The target is bacterial filamentous hemagglutinin.

Target sequence: MSINNARTIEGLREMIVTKASETTLADSQYDYGHVNGWLGALYWANEIDRTVMEELKNEAKAAFEQAVAALNK

Starting nanobody, numbered sequentially along the chain: EVQLVESGGGLVQPGGSLTLSCAASGFTSSGNDMAWYRQAPGKKRELVAFIDRRGRPLYMDSVKGRFTISRDNAKNSVYLQMNSLRAEDTAVYYCAAMINEDNEYSWGQGTLVTVSS

Co-folded model of the target and the binder:
Amino acid sequence: MSINNARTIEGLREMIVTKASETTLADSQYDYGHVNGWLGALYWANEIDRTVMEELKNEAKAAFEQAVAALNK
Amino acid sequence: EVQLVESGGGLVQPGGSLTLSCAASGFTSSGNDMAWYRQAPGKKRELVAFIDRRGRPLYMDSVKGRFTISRDNAKNSVYLQMNSLRAEDTAVYYCAAMINEDNEYSWGQGTLVTVSS
């Protein structure tokens, strides 16, 4: 009964930050794909709706892009 | 097109084990993210476990430590080892594959697991 549960979304945002901070240039696309796939799986279980899933996918994309940019400098 | 065939369901005693298998066809050479879902009578479908293309798993808390998802990319197959089964694990189990970046899934027909004394 807890679609878009705030604790769930907070945990997903923490996962995004953690996975992006741990990524490497070699693994960055796979690590983003892992996060993206988990969000999709939660969406199909009605844990998050499409709007929230898309917001978190965009946050993850931005976080990984920032991490890659930092690794290249 | 992706087709999914589950097998391995059945009747098992509480505390017992089962291995579910899902054979997929129509994949590209790069594979797909895969997941197991379940639906008990009168309940919504829930996620059980997820495995990405590199074989990295994630689990819902209700099954963590009892279930193990794995895959064999050469055979386009995914497995669910279920240990320490409980009555609340009784459900139809569905294999699912993410078929594109829009998070669209292909679904199997399901295999029934009944945990009962």

Nothing was measured in the lab: every structure and every outcome here is a computed prediction.

The first mutant carried Leu58→Ile in the binder's CDR2, and predicted binding was greatly reduced. Leu58 had rested against the target's His34 and Trp38, whereas the isoleucine mutant could not be placed reliably. The two side chains are equal in size, but isoleucine branches next to the backbone, so shape was the likely problem. The starting design remained the current lead.

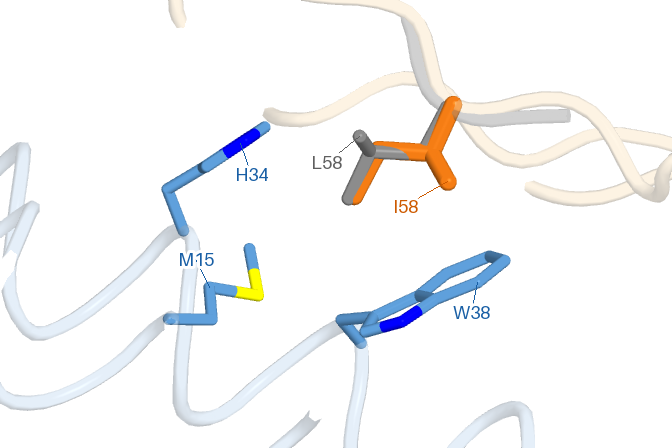
Leu58→Ile overlaid on the earlier pose, with the old side chain in gray, the new one in orange, and the target's Met15, His34 and Trp38 in blue. Throughout, dashed lines are the polar contacts of just the one model drawn; only those that persist from model to model count as bonds in the text.

Asp52→Leu, also in CDR2, was strongly disfavored by the calculation. Asp52 had lain against the target's His34 and formed a hydrogen bond with it. Leucine's side chain cannot make that bond, and the binder settled in a different pose, with Leu52 against the target's Thr18 and Lys19. The aspartate may have helped to set the binder's orientation, and it was kept.

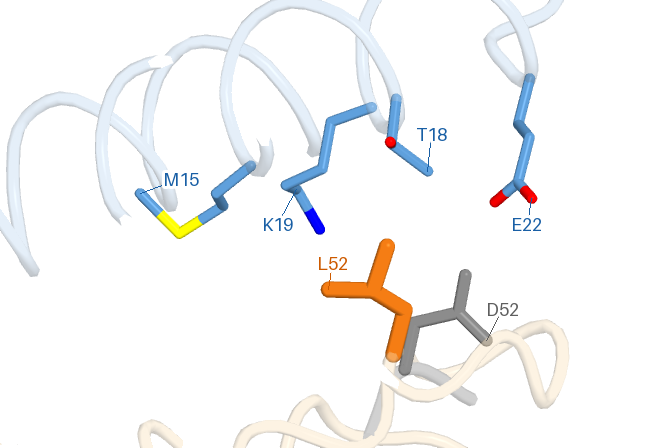
Asp52→Leu, with the old binder overlaid on the new pose near the target's Met15, Thr18, Lys19 and Glu22.

Two CDR2 changes, Phe50→Trp and Tyr59→Leu, were together predicted to impair binding severely. Phe50 had covered the target's Gly37 and Trp38, while Tyr59 only grazed Trp38. The mutant had no dependable pose. A larger ring at position 50 might have crowded the target helix, but the effects of the two changes could not be separated. Both were dropped.

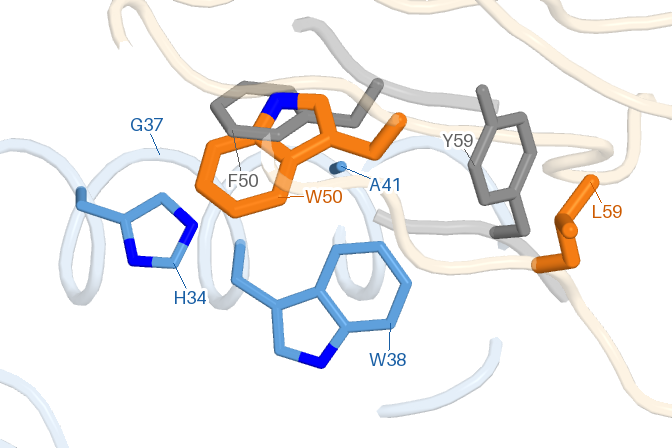
Phe50→Trp and Tyr59→Leu beside the target's His34, Gly37, Trp38 and Ala41.

Asn32→Tyr, in CDR1, was predicted to improve binding. Neither residue made a lasting contact with the target, so direct contacts did not explain the gain. Elsewhere, the binder's framework residue Tyr37 gained packing against the target's Ala41, which may reflect a small shift in how the binder sat. This mutant became the current lead, and Tyr32 was carried forward.

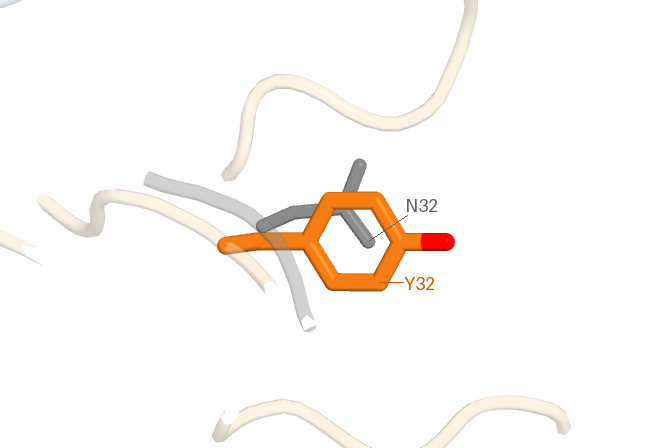
Asn32→Tyr, with no target residue near enough to be drawn.

With Arg54→Ile in CDR2 and Asn103→Met in CDR3, predicted binding was essentially unchanged. Arg54 had formed a salt bridge with the target's Asp27 and leaned on its Tyr30; isoleucine kept only the Tyr30 contact. Position 103 just brushed the target's Trp44, both in the current lead and in the mutant. The salt bridge may have contributed little, as is common near solvent, although one change could have offset the other. Neither was adopted.

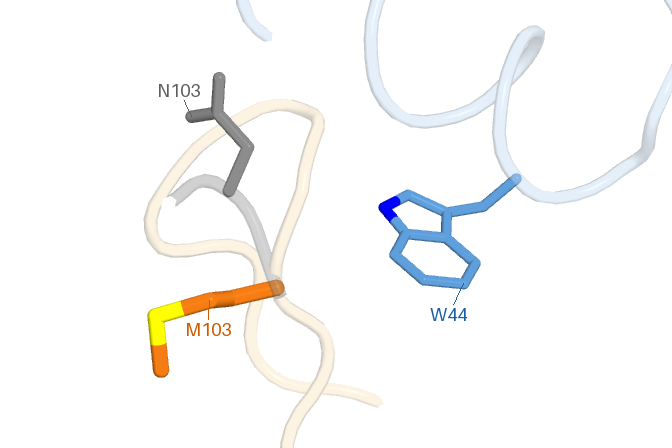
Asn103→Met near the target's Trp44, with the old binder overlaid on the new pose.

The CDR2 change Tyr59→Met reduced predicted binding. Both side chains made only glancing contact with the target's Trp38, so the contacts gave no clear reason. One possibility is that the tyrosine ring supported the binder's own structure next to Leu58 and Met60, which both faced the target. Tyr59 stayed.

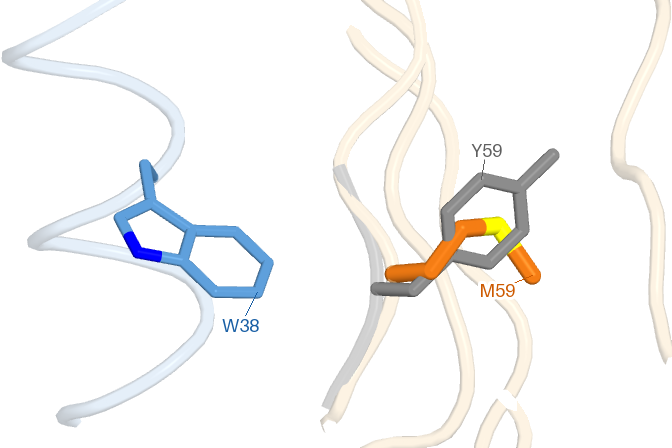
Tyr59→Met beside the target's Trp38.

Leu58→Arg, in CDR2, left predicted binding about the same. Arginine preserved leucine's packing against the target's His34 and Trp38, reached its Met15, and added a hydrogen bond to His34. However, both Arg58 and the binder's Arg56 now lay near the target's Lys19. Repulsion among these positive charges plausibly cancelled the benefit of the added contacts, and the current lead was retained.

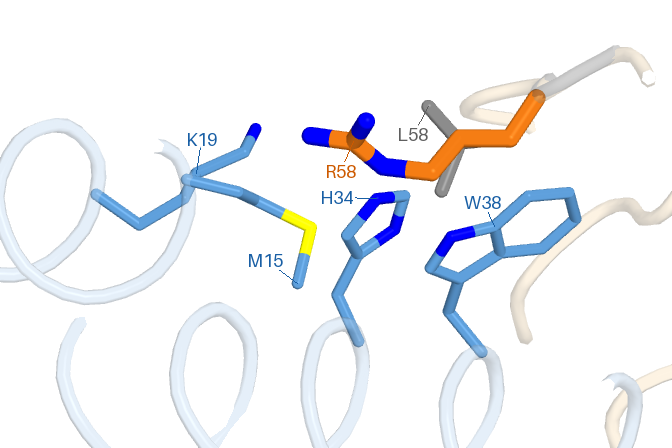
Leu58→Arg among the target's Met15, Lys19, His34 and Trp38.

The next mutant, Asp52→Gly in CDR2, was predicted to impair binding greatly and was discarded. Removing the side chain removed the group that had packed against and hydrogen-bonded to the target's His34, and no reliable pose emerged. Glycine may also have loosened the loop. Since leucine had fared badly here too, the simplest inference was that His34 needed a polar partner at this position.

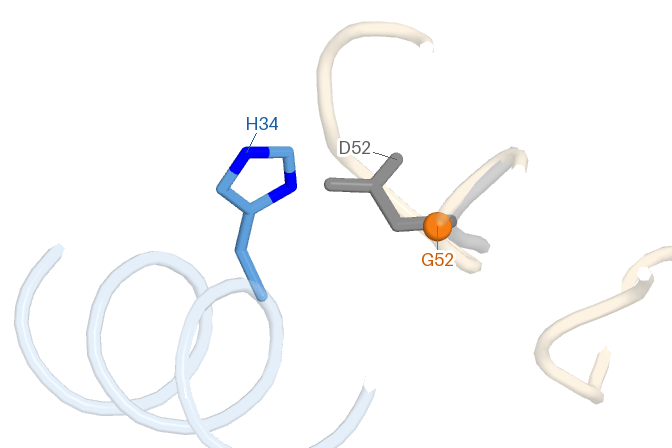
Asp52→Gly overlaid on the earlier pose, next to the target's His34.

Phe50→Met in CDR2, combined with Tyr105→Leu in CDR3, was heavily disfavored by the calculation. In the current lead, Phe50 lay over the target's Gly37 and Trp38, while Tyr105 packed against its Trp44 and hydrogen-bonded to the backbone of its Ala41. The mutant could not be positioned with confidence. Both replacements were hydrophobic, but they gave up two flat rings and a hydroxyl group. Either change could have caused the loss, and neither was kept.

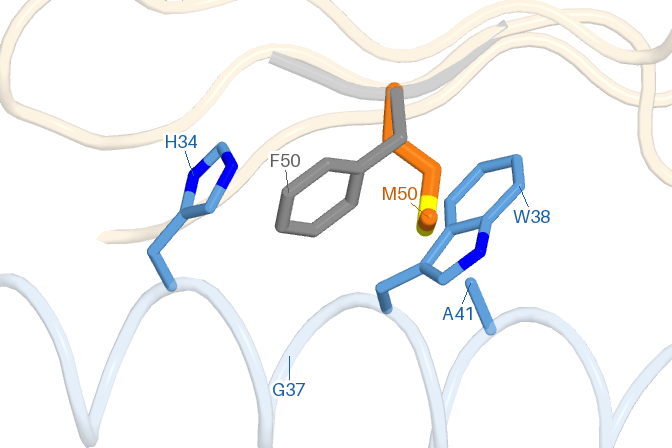
Phe50→Met overlaid on the earlier pose, with the target's His34, Gly37, Trp38 and Ala41.

After Tyr59→Val in CDR2, predicted binding was sharply reduced. Valine, like tyrosine, hardly reached the target's Trp38, so the contacts again left the result unexplained. If Tyr59 did brace this part of the binder, a short, branched valine might replace it even less well than a long methionine, consistent with the larger loss. The current lead stood.

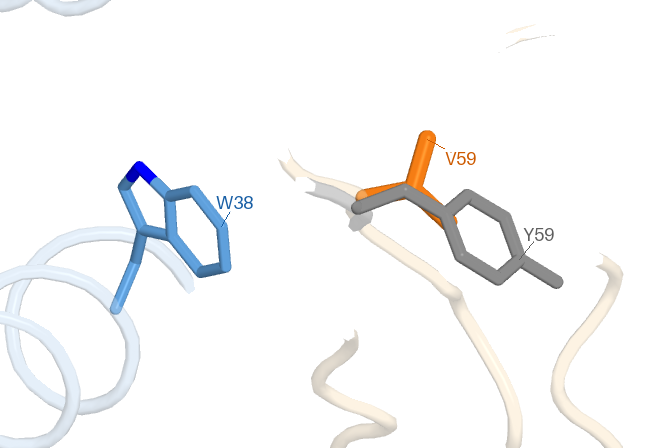
Tyr59→Val beside the target's Trp38.

Phe50→Thr, a single change in CDR2, was predicted to impair binding severely. The ring that had covered the target's Gly37 and Trp38 was gone, and the calculation found no trustworthy pose. A glycine leaves a shallow hollow on a helix, which a large side chain from the partner can fill. Threonine was probably too small and polar for that role, and Phe50 was retained.

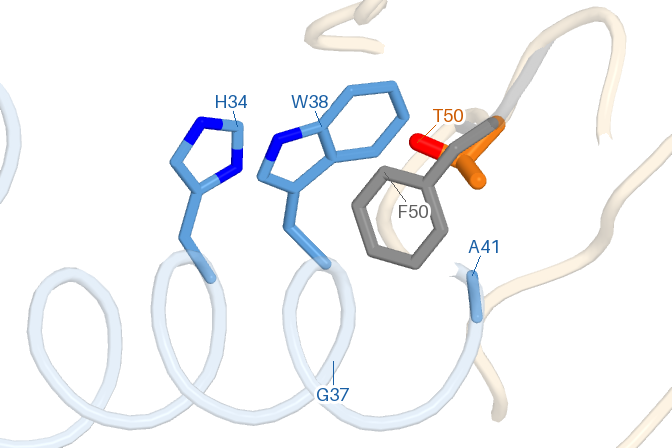
Phe50→Thr overlaid on the earlier pose, facing the target's His34, Gly37, Trp38 and Ala41.

The calculation strongly disfavored Leu58→Phe in CDR2. Phenylalanine kept leucine's contacts with the target's His34 and Trp38 and added one with its Met15, so no lost contact accounted for the result. Taken with the isoleucine and arginine mutants, this suggested a site that accepted a long, flexible chain but suited neither a rigid ring nor a branch next to the backbone. The change was dropped.

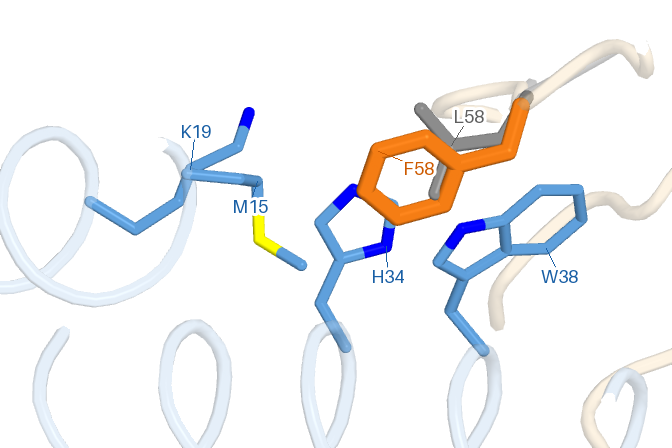
Leu58→Phe among the target's Met15, Lys19, His34 and Trp38.

With Phe50→His in CDR2, predicted binding was greatly reduced. Histidine still lay against the target's Gly37 and Trp38, and it also touched Ala41 and hydrogen-bonded to the Gly37 backbone. Burying a polar ring costs favorable interactions with water, and the new bond probably did not repay that cost. A ring alone thus seemed insufficient, and the current lead kept its phenylalanine.

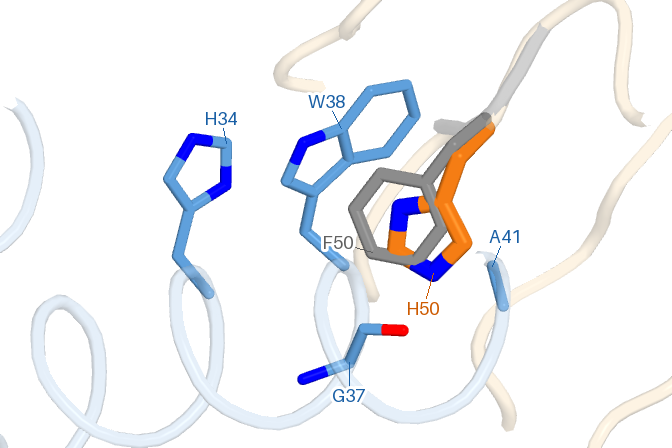
Phe50→His with the target's His34, Gly37, Trp38 and Ala41.

Asn103→Asp, in CDR3, made no appreciable difference to predicted binding. Both residues only skimmed the target's Trp44. Aspartate has nearly the same shape as asparagine, and its negative charge brought no evident benefit, although the target's Lys57 was in the vicinity. The change was not carried forward.

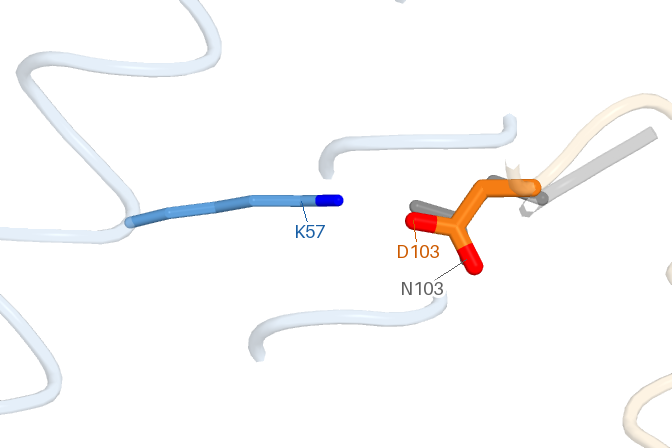
Asn103→Asp near the target's Lys57.

A mutant pairing Phe50→Thr in CDR2 with Glu104→Ile in CDR3 was strongly disfavored by the calculation. Phe50 had sat on the target's Gly37 and Trp38, Glu104 had scarcely met its Trp44, and the mutant had no reliable pose. Phe50→Thr had already caused a large loss alone, so it was probably sufficient here. Glu104→Ile did not rescue it, and its own effect remained unknown. Both were discarded.

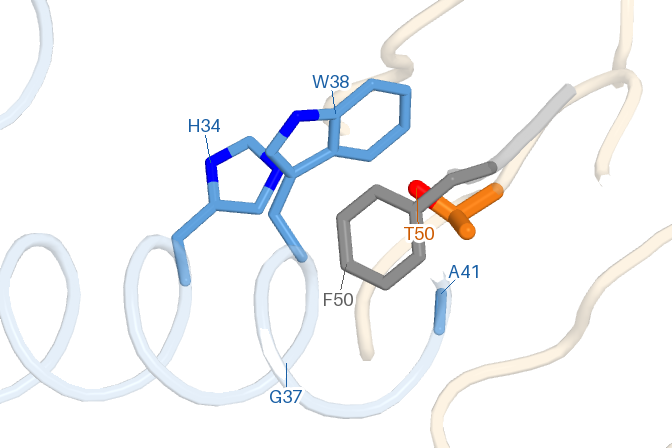
Phe50→Thr in the double mutant, with the target's His34, Gly37, Trp38 and Ala41.

Leu58→Phe in CDR2 and Tyr105→Val in CDR3 were jointly predicted to impair binding greatly. Position 58 kept its contact with the target's Trp38 but exchanged His34 for Met15. Val105 still touched the target's Trp44, but it lacked tyrosine's hydrogen bond to the Ala41 backbone. Because Leu58→Phe had been so costly alone, this mutant could not establish the value of that bond. The current lead was unchanged.

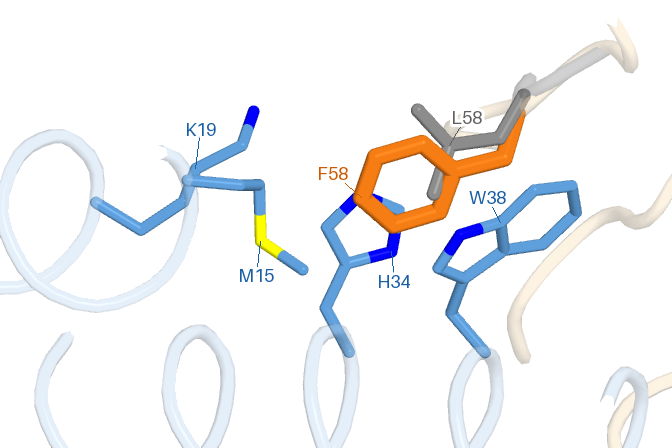
Leu58→Phe in the double mutant, with the target's Met15, Lys19, His34 and Trp38.

Ser30→Gly in CDR1 and Leu58→Glu in CDR2 together improved predicted binding. Position 30 had no persistent target contact before or after. Glu58 preserved the packing against the target's His34 and Trp38 and added a hydrogen bond to His34. Elsewhere, the binder's Phe50 gained contact with His34 and its Met98 with Gly37, while its Met60 lost contact with the target's Leu42. The binder's Arg56 also came close to the like-charged Lys19 of the target.

Glutamate may have offered what arginine had, a flexible chain with a hydrogen-bonding tip, without placing another positive charge near Lys19. Neither change was tested alone, however, so Gly30 may also have contributed. This mutant became the current lead.

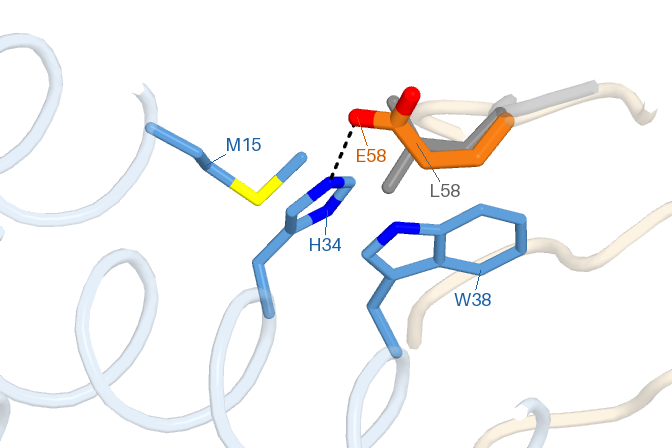
Leu58→Glu beside the target's Met15, His34 and Trp38.

That design was the best overall. It carried Ser30→Gly, Asn32→Tyr and Leu58→Glu, and its predicted binding was greatly improved over the start, with a confidently modelled interface.

Final sequence: EVQLVESGGGLVQPGGSLTLSCAASGFTSGGYDMAWYRQAPGKKRELVAFIDRRGRPEYMDSVKGRFTISRDNAKNSVYLQMNSLRAEDTAVYYCAAMINEDNEYSWGQGTLVTVSS

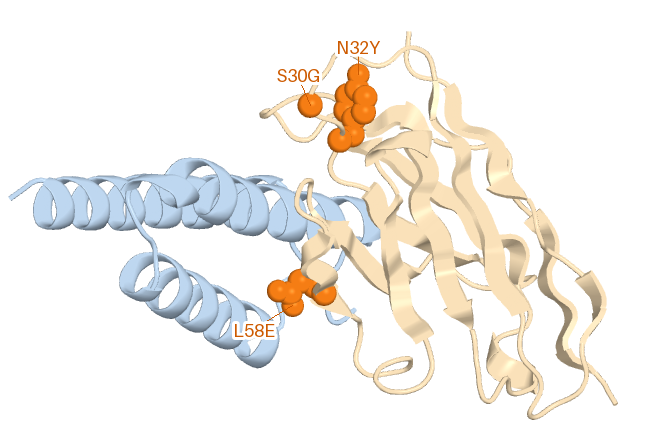
The whole final complex, with the target in pale blue, the binder in pale orange, and the side chains that differ from the start as orange spheres.

Taken together, the predictions favored a binder that covered the target's helical face at His34, Gly37, Trp38, Ala41 and Trp44, and the clearest preferences lay in CDR2. Position 50 favored phenylalanine, a hydrophobic ring over Gly37 and Trp38. Position 52 favored aspartate as a hydrogen-bonding partner for His34. Position 58 accepted leucine or arginine against His34 and Trp38, and the best design placed glutamate there, together with Gly30 in CDR1. Tyrosine was favored at positions 32 and 59 despite little or no direct contact.

Other binder residues completed the modelled interface, although their individual worth was less certain. The framework's Tyr37, Leu47, Met60 and Trp107 supplied aromatic and hydrophobic packing, and Arg45 hydrogen-bonded to the backbone of the target's Trp44. Arg54 and Arg56 paired with the target's Asp27 and Asp31. In CDR3, Met98 lay against the target's Gly37, Tyr105 joined its Trp44 and the Ala41 backbone, and Glu101 and Asn103 hydrogen-bonded to its Asn36 and Lys57 in the final model. Positions 54 and 103 had nevertheless tolerated the changes tried in an earlier lead.

The predictions argued against threonine or histidine at binder position 50, leucine or glycine at 52, isoleucine or phenylalanine at 58, and methionine or valine at 59. Tryptophan or methionine at 50, leucine at 59, and aliphatic replacements for Tyr105 appeared only in disfavored pairs, so they remained suspect without being individually to blame. Around the target's His34 and Trp38, extra contacts alone did not improve predicted binding; the side chain's shape, polarity and charge apparently had to suit the site as well.